Editing an antibody Fv against 11730_t:CDS:1

The target was 11730_t:CDS:1 from Gigasporaceae, or possibly one domain of it.

Target sequence: MRRPLDPVWEHFATTALKSPGHFSAVCKYCNTQFSHGRPNELEVHLAKECEGESIDDEIRSKYFEIAVQRQLSKEKTSSKN

Starting Fv, with the heavy (HC) and light (LC) chains each numbered sequentially: VH: QVQLVQSGAEVKKPGSSVKVSCKASGGTLSLSVISWVRQAPGQGLEWMGWIFTSSGSTNYAQKFQGRVIITADESSNTAYMELNSLKSEDTAVYYCAKNYYDYGRKKPKLYTWALGIWGQGTMVTVSS VL: DIVLTQTPLSLPVSLGDQASISCRSSQSLLDSSGIAELHWYLQKPGQSPKLLIYKTSNRFSGVPDRFSGSGSGTDFTLKISRVEAEDLGVYFCSQAYLGVPTTFGAGTKLELK

Computed backbone of the complex, before any changes:
């Protein structure tokens, strides 16, 4: 059984990799390929990098906010050092 | 094009609070990031915080954490910044600004943290 | 926090001169795609700041092509190929790595000699 995918994966064509829980991804909007997709990387792609003309403002804005919140959570965890 | 129009100048006593408004006209505040930046007389620019207007999520500069409240009301197309426990050091011009989307003819829409549209500024003077 | 150091703090020029303003970051500003959220603003006396250059080298709408930005991960430059009277004022660099915290350089005053 695999874990539920983050919502970001709905924007990508995915292929399960040999390692469980790992996926390759192709962006549905611009065809950018990710040989080992990671949710935060895919979120940043939709937010700031995707050059696809079919991505709408609502999707880009949503993932911009998600990417920011994920990075803020990561920085809190690492600041314990 | 969107314009940001801020409320008028205020004179406040130490220990009081101020709430500055920032109304968008000629467009919507929805799906925006609004930042608040202040500038003390003769000084540089100091970022205070931002809000994602559609979700209401905020982040504040550490210096202002606990004293600043940034809100947005999409129905009135207005963002607000409230600064509490005012000190004389809070005397400044307060700006609201909207982040820029890079929407060129040959480029896709790209979010950036650059502040593309600025309000006219609101002078807040804190004096006894 | 990321510190931005601008040099010079004052830059006297004659009209028609080339001007160059430096902004140095205490740490790399590059994101995962190799792009830095390093921006430049001009503030004229009595006015709000106005965006000139975003993401290191992109001119904002309506900004003349005599303005150019360049940089690496820590060292950034704004150039004006031929200074005009309307270019006078205070230039600020700003970094916004993921928007938190956003910081500004101290400013460079471009003024007539």
């Amino acid at each position: 059984m695999r874990r539920p995918l983050d919502p970001v994966w709905e924007h990508f064509a995915t292929t399960a990799l040999k390692s469980p829980g790992h996926f390759s991804a192709v962006c549905k909007y611009c065809n950018t390929q990710f040989s080992h997709g990671r949710p935060n990387e895919l979120e940043v792609h939709l937010a700031k990098e995707c050059e696809g003309e079919s991505i709408d403002d609502e999707i880009r804005s949503k993932y911009f906010e998600i990417a920011v919140q994920r990075q803020l959570s990561k920085e809190k965890t690492s600041s314990k050092n | 094009q969107v314009q940001l129009v801020q409320s008028g100048a205020e004179v406040k006593k130490p220990g009081s609070s101020v709430k500055v408004s920032c109304k968008a006209s000629g467009g919507t505040l929805s799906l925006s990031v609004i930042s608040w930046v202040r500038q003390a007389p003769g000084q540089g620019l100091e970022w205070m915080g931002w809000i994602f207007t559609s979700s209401g999520s905020t982040n504040y500069a550490q210096k202002f954490q606990g004293r600043v409240i940034i809100t947005a009301d999409e129905s009135s197309n207005t963002a607000y910044m409230e600064l509490n426990s005012l000190k004389s050091e809070d005397t400044a011009v307060y700006y609201c600004a909207k982040n820029y989307y890079d929407y060129g003819r040959k480029k896709p829409k790209l979010y950036t943290w650059a502040l593309g549209i600025w309000g006219q500024g609101t002078m807040v003077t804190v004096s006894s | 926090d990321i510190v931005l150091t601008q040099t010079p703090l004052s830059l006297p020029v004659s009209l028609g001169d080339q001007a160059s303003i430096s902004c140095r970051s205490s740490q790399s500003l590059l994101d995962s795609s190799g792009i830095a959220e390093l921006h430049w603003y001009l503030q004229k006396p009595g006015q709000s700041p106005k965006l000139l250059i975003y993401k290191t080298s992109n001119r904002f709408s309506g900004v003349p092509d005599r303005f150019s930005g360049s940089g690496s991960g820590t060292d950034f430059t704004l150039k004006i190929s031929r200074v005009e009277a309307e270019d006078l004022g205070v230039y600020f660099c700003s970094q916004a790595y993921l928007g938190v915290p956003t910081t500004f350089g101290a400013g460079t005053k471009l003024e007539l000699k």

Every structure and every effect on binding described here was predicted by computer, and none was measured.

Round 1 introduced HC F52I/W113V, and the binder's predicted hold on the target was far weaker. HC Phe52, in CDR-H2, had rested against target Phe64, Glu65 and Val68, while HC Trp113, in CDR-H3, also covered Phe64 and Val68. The variant could not be placed reliably on the target. Smaller, branched side chains probably covered this hydrophobic patch less well than the rings, though the pairing hid each edit's share. The starting design remained the template.

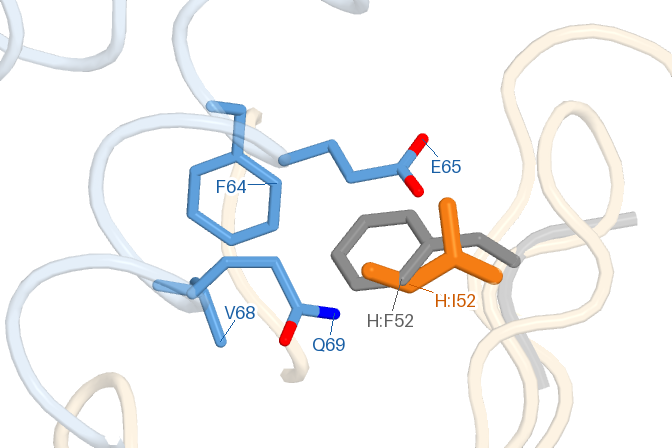
HC F52I in the variant laid onto the earlier pose, with the old side chain gray, the new one orange and target Phe64, Glu65, Val68 and Gln69 blue. Throughout, dashed lines are the polar contacts of just the one model drawn; the text follows the consensus of the predictions, so the two can differ.

Round 2 tried HC S55G, and the variant was predicted to associate more readily than the template. HC Ser55, in CDR-H2, had hydrogen-bonded to target Glu65, which the glycine only grazed. The pose shifted, however, and HC Ser57 gained a backbone hydrogen bond to Glu65 and settled against both it and target Gln69. Removing the side chain seems to have let the loop sit closer to the helix. This variant became the template.

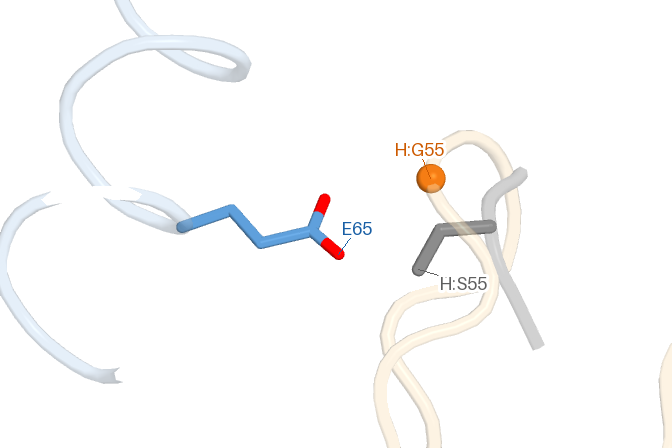
HC S55G beside target Glu65.

In round 3, HC F52I was made alone, and predicted affinity was greatly reduced. No dependable pose emerged once the ring lying across target Phe64, Glu65 and Val68 was gone. Isoleucine is hydrophobic too, so the site probably needed the reach and flat face of phenylalanine. This edit could by itself have accounted for round 1, which left the cost of HC W113V unknown.

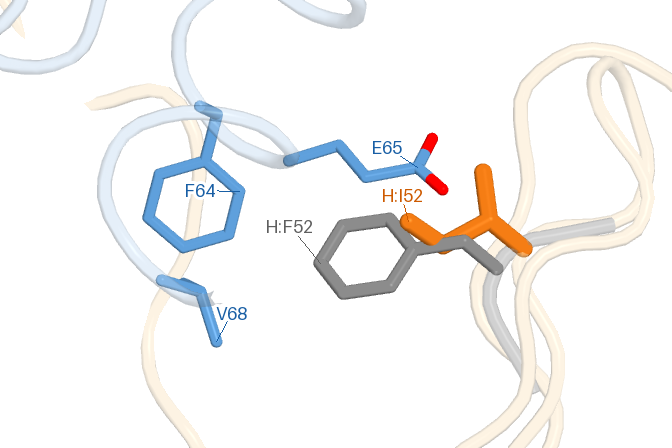
HC F52I in the variant laid onto the earlier pose, with target Phe64, Glu65 and Val68.

For HC S57T, in round 4, the computed call was flat. Threonine preserved the serine's hydroxyl and its hydrogen bonds to target Glu65, and it hydrogen-bonded to target Gln69 where the serine had leaned on it. LC Leu98 picked up target Val68, but HC Trp50 and LC Val100 lost target Leu72. These changes may have cancelled, and the serine stayed.

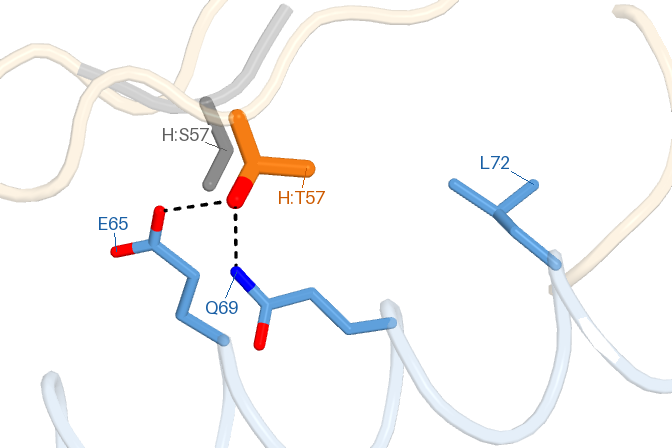
HC S57T with target Glu65, Gln69 and Leu72.

With HC K107R, in round 5, the modelled grip on the target was about the same. HC Lys107, in CDR-H3, had only brushed target Glu51, and the arginine found no lasting partner. HC Tyr101 also lost its contact with target Phe64, at no evident cost. Exchanging positive side chains at the fringe apparently mattered little, and the edit was dropped.

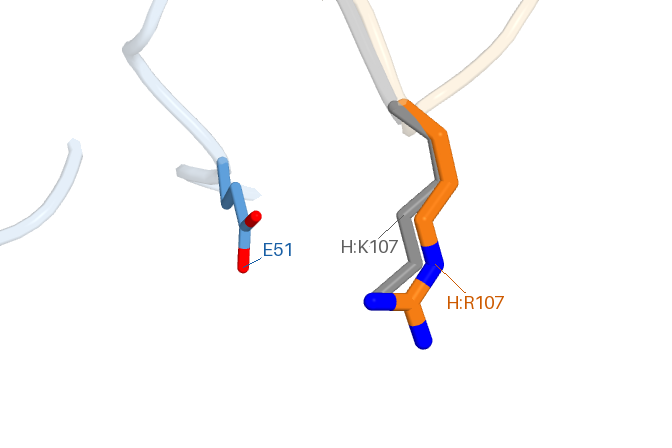
HC K107R near target Glu51.

Round 6 combined HC L31K with LC Y97L, and the variant was expected to associate far less readily than the template. HC Leu31, in CDR-H1, had lain against target Asp57, Glu58 and Ser61, whereas LC Tyr97, in CDR-L3, had no consistent contact. A lysine might seem suited to those acidic neighbors, but the variant had no trustworthy pose. Losing the leucine's snug fit was a plausible cause, although the LC edit could have contributed indirectly.

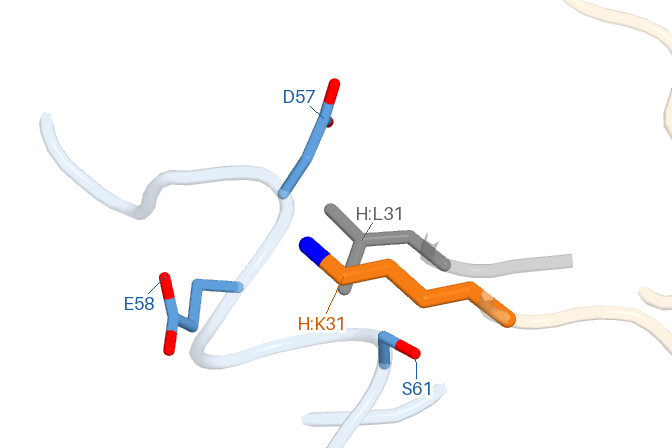
HC L31K with target Asp57, Glu58 and Ser61.

After HC N59L, in round 7, predicted affinity was essentially unchanged. Both the asparagine and the leucine at this CDR-H2 position touched target Leu72, and farther away HC Tyr103 let go of target Arg60. Offering a hydrophobic partner to Leu72 brought no clear benefit, so the asparagine was retained.

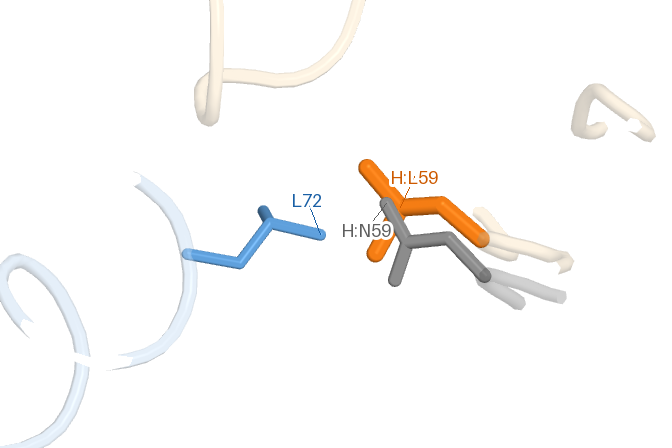
HC N59L against target Leu72.

Round 8 brought HC K106R/K107E, and computed binding stayed level. Both CDR-H3 lysines had been in marginal contact with target Glu51. HC Arg106 formed a salt bridge with target Glu53, HC Glu107 engaged nothing steadily, and HC Pro108 came away from target Lys48 and Glu49. An exposed salt bridge often earns little because water competes for both charges, and the lost contacts may have offset it. Neither edit was kept.

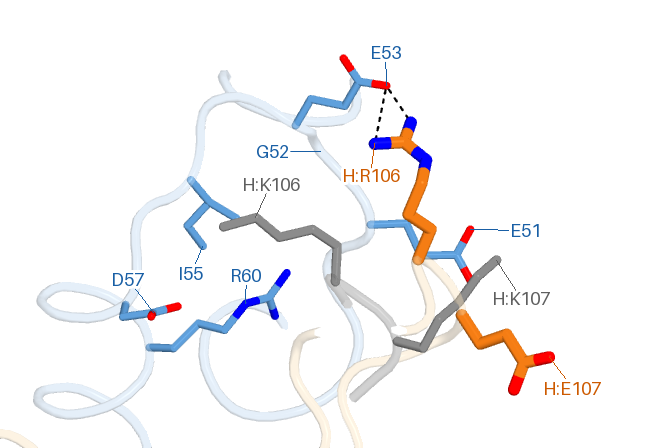
HC K106R/K107E with target Glu51, Gly52, Glu53, Ile55, Asp57 and Arg60.

In round 9, HC Y101R/P108Q gave the binder a stronger predicted hold. In CDR-H3, HC Tyr101 had touched target Phe64, and HC Pro108 had sat against target Lys48, Glu49 and Glu51. The new arginine made a salt bridge with target Asp57, though it also came near the like charge of target Arg60. The glutamine kept the Glu51 contact and hydrogen-bonded to Arg60.

The pose moved as well. HC Leu110 gained contact with target Lys48 and Glu49, and HC Tyr111 formed a main-chain hydrogen bond with the backbone of target Ala47. In exchange, HC Tyr103 left target Asp57 and Arg60, and HC Ser57 no longer leaned on target Gln69. The loop seems to have found a better fit to this charged surface, but neither edit could be credited alone. Both entered the template.

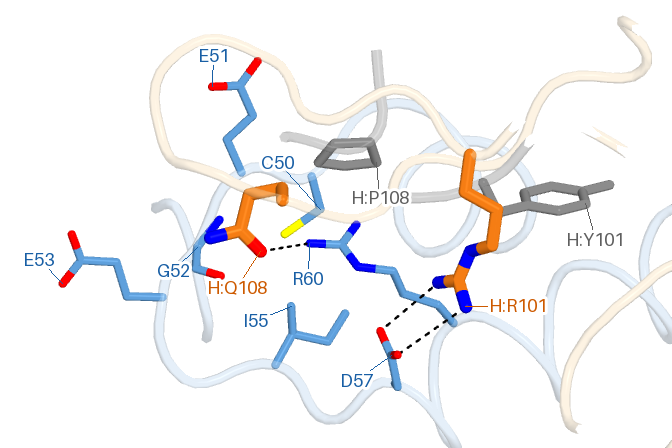
HC Y101R/P108Q, with the old binder laid onto the new pose, among target Cys50, Glu51, Gly52, Glu53, Ile55, Asp57 and Arg60.

Round 10 tested HC G56I/N59T, and the variant was predicted to associate much less readily than the template. HC Gly56 had skimmed target Glu65 and HC Asn59 had touched target Leu72, but the variant yielded no credible complex. Since position 59 had accepted leucine, I would suspect the isoleucine, as glycine permits turn geometries that branched residues resist. The edits were not separated, however.

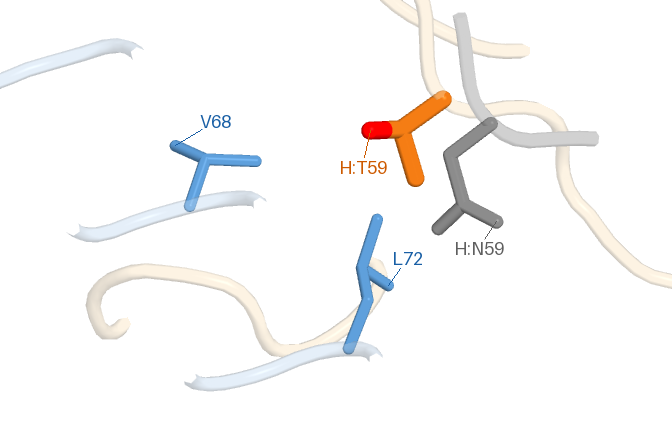
HC N59T with target Val68 and Leu72.

With HC G55A, in round 11, modelled affinity was reduced. Alanine, like glycine, scarcely reached target Glu65. Its neighbor HC Ser57, though, lost its backbone hydrogen bond and close fit to Glu65, along with a hydrogen bond to target Gln69. Even a methyl group apparently disturbed the loop, much reversing the gains of round 2, so the glycine stayed.

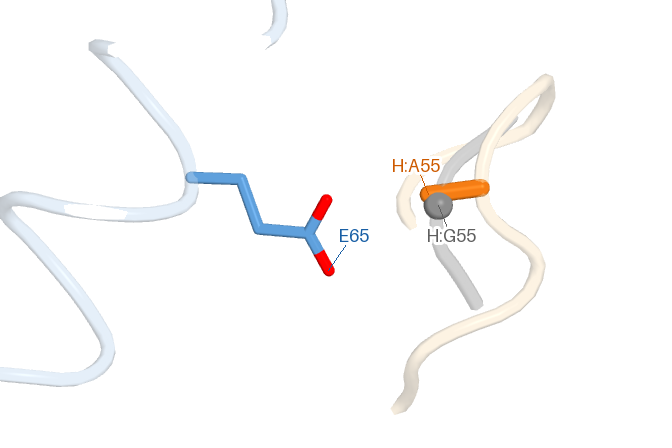
HC G55A beside target Glu65.

The predicted call for round 12, HC Q108I/K109Y, was that binding went down. Isoleucine could not reproduce the glutamine's hydrogen bond to target Arg60 and only grazed target Lys48 and Glu51. HC Lys109 had lightly touched target Asp57 and Arg60, and the tyrosine lay against Lys48 instead. HC Leu110 lost Lys48 and Glu49, and HC Tyr111 lost its backbone bond to target Ala47. Together the edits appear to have unseated this stretch of CDR-H3, and both were discarded.

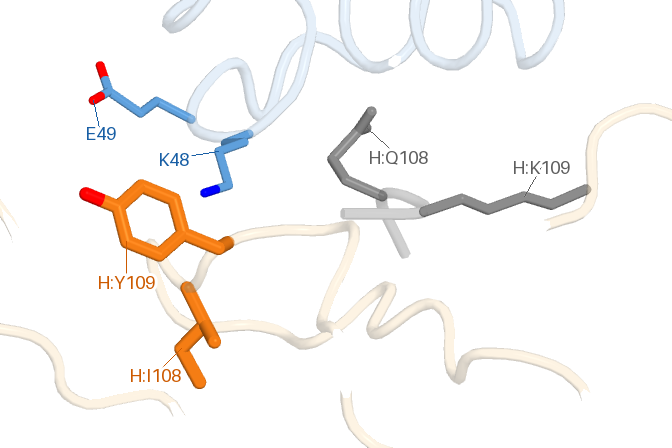
HC Q108I/K109Y, with the old binder laid onto the new pose, beside target Lys48 and Glu49.

Round 13 paired HC G55Q with LC Y97G, and the expected hold on the target was much weaker. The glutamine made fuller contact with target Glu65 than glycine had, but HC Ser57 lost the same interactions as with alanine. LC Tyr97 had just reached target Gln71, and the glycine there had no stable contact. A side chain at HC position 55 again looked costly, and a looser CDR-L3 may have added to the damage.

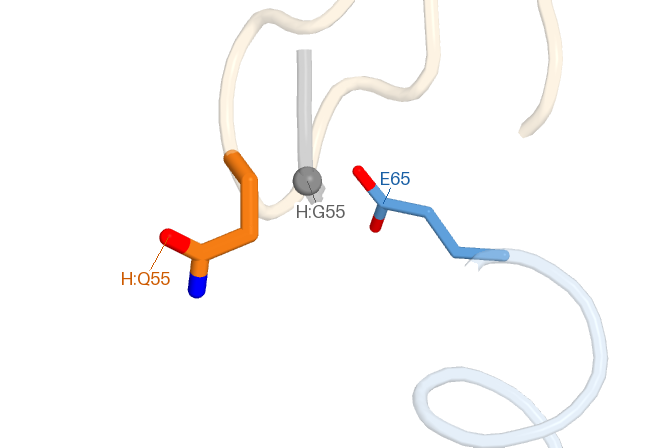
HC G55Q beside target Glu65.

In round 14, the HC Q108N/LC Y97S variant was predicted to associate more readily than the template. The shorter asparagine still touched target Glu51, and its hydrogen bond to target Arg60 now involved the backbone. The serine gave up the tyrosine's faint contact with target Gln71. HC Ser57 settled back against target Gln69 and LC Leu98 gained target Val68, while LC Val100 lost Gln71. These modest rearrangements did not reveal which edit helped, and both were carried forward.

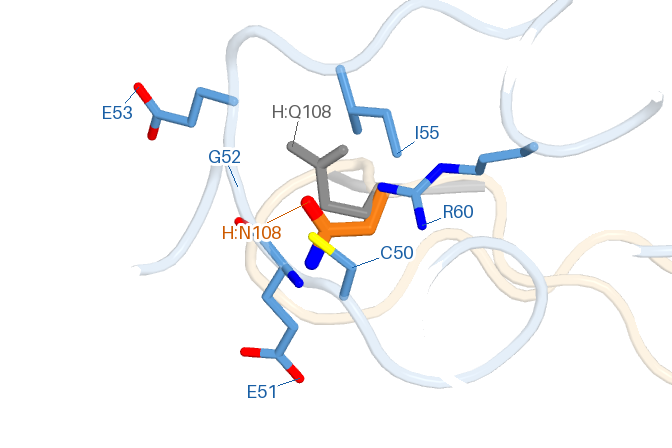
HC Q108N with target Cys50, Glu51, Gly52, Glu53, Ile55 and Arg60.

After HC F52K/L110Y, in round 15, computed affinity fell sharply. HC Phe52 had covered target Phe64, Glu65 and Val68, and HC Leu110 had fitted against target Lys48 and Glu49. The variant could not be positioned with any certainty. Lysine might have paired with Glu65, but it was a poor substitute for a ring on the hydrophobic patch. That reading agreed with round 3, without clearing the tyrosine.

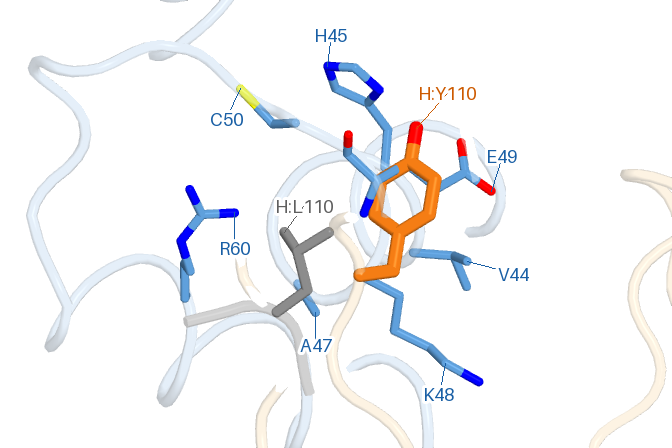
HC L110Y in the variant laid onto the earlier pose, with target Val44, His45, Ala47, Lys48, Glu49, Cys50 and Arg60.

Round 16 took HC L110Y alone, and predicted binding was far down. The tyrosine kept the leucine's contacts with target Lys48 and Glu49, reached target Arg60 and hydrogen-bonded to the Glu49 backbone. Yet HC Tyr111 lost its backbone bond to target Ala47, and HC Ser57 its bond to target Gln69. Even though HC Arg101 no longer sat close to Arg60, the bulkier ring probably cost more by displacing the loop than it gained locally.

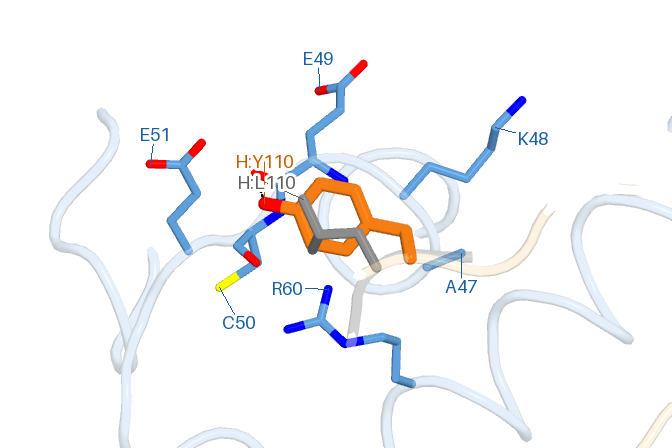
HC L110Y with target Ala47, Lys48, Glu49, Cys50, Glu51 and Arg60.

The best design was therefore the template from round 14, carrying HC S55G/Y101R/P108N and LC Y97S. It had a confidently modelled interface and was predicted to bind far better than the starting Fv.

Final sequence: VH: QVQLVQSGAEVKKPGSSVKVSCKASGGTLSLSVISWVRQAPGQGLEWMGWIFTSGGSTNYAQKFQGRVIITADESSNTAYMELNSLKSEDTAVYYCAKNYRDYGRKKNKLYTWALGIWGQGTMVTVSS VL: DIVLTQTPLSLPVSLGDQASISCRSSQSLLDSSGIAELHWYLQKPGQSPKLLIYKTSNRFSGVPDRFSGSGSGTDFTLKISRVEAEDLGVYFCSQASLGVPTTFGAGTKLELK

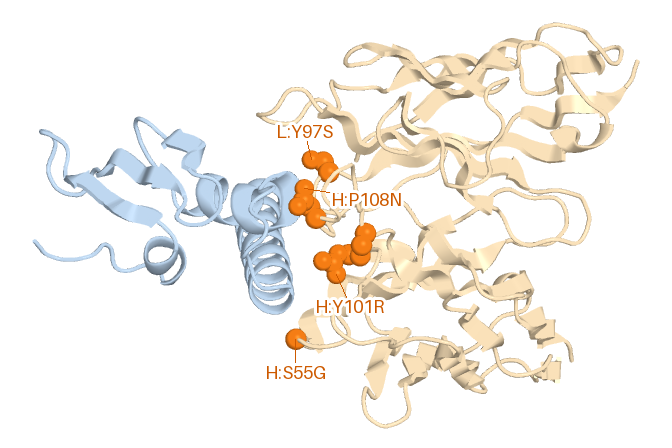
The whole final complex, with the target pale blue, the binder pale orange and the side chains that differ from the start as orange spheres.

The predictions favored broad hydrophobic cover for the helical face bearing target Phe64, Val68 and Leu72. HC Phe52 had the clearest support, joined in the model by HC Val33, Trp50, Tyr111 and Trp113 and LC Leu98. Beside target Glu65 and Gln69, they favored glycine at HC 55, apparently so that a small hydroxyl residue at HC 57, serine or threonine, could hydrogen-bond closely.

On the charged side, the preferred arrangement had HC Arg101 paired with target Asp57, an amide residue at HC 108 near target Glu51 and Arg60, and HC Leu110 against target Lys48 and Glu49, with the HC Tyr111 backbone bonded to target Ala47. HC Leu31 rested on target Asp57, Glu58 and Ser61. LC Glu37 formed a salt bridge with target Lys48 and LC Ser33 a hydrogen bond with target Glu49, though neither was varied.

The predictions argued against removing the ring at HC 52, adding a side chain at HC 55 or putting tyrosine at HC 110. Lysine at HC 31 and isoleucine at HC 56 or 108 were also suspect, but only from paired edits. Changing charges at HC 106 and 107 gained nothing, and new contacts generally paid off only when the neighboring backbone hydrogen bonds survived.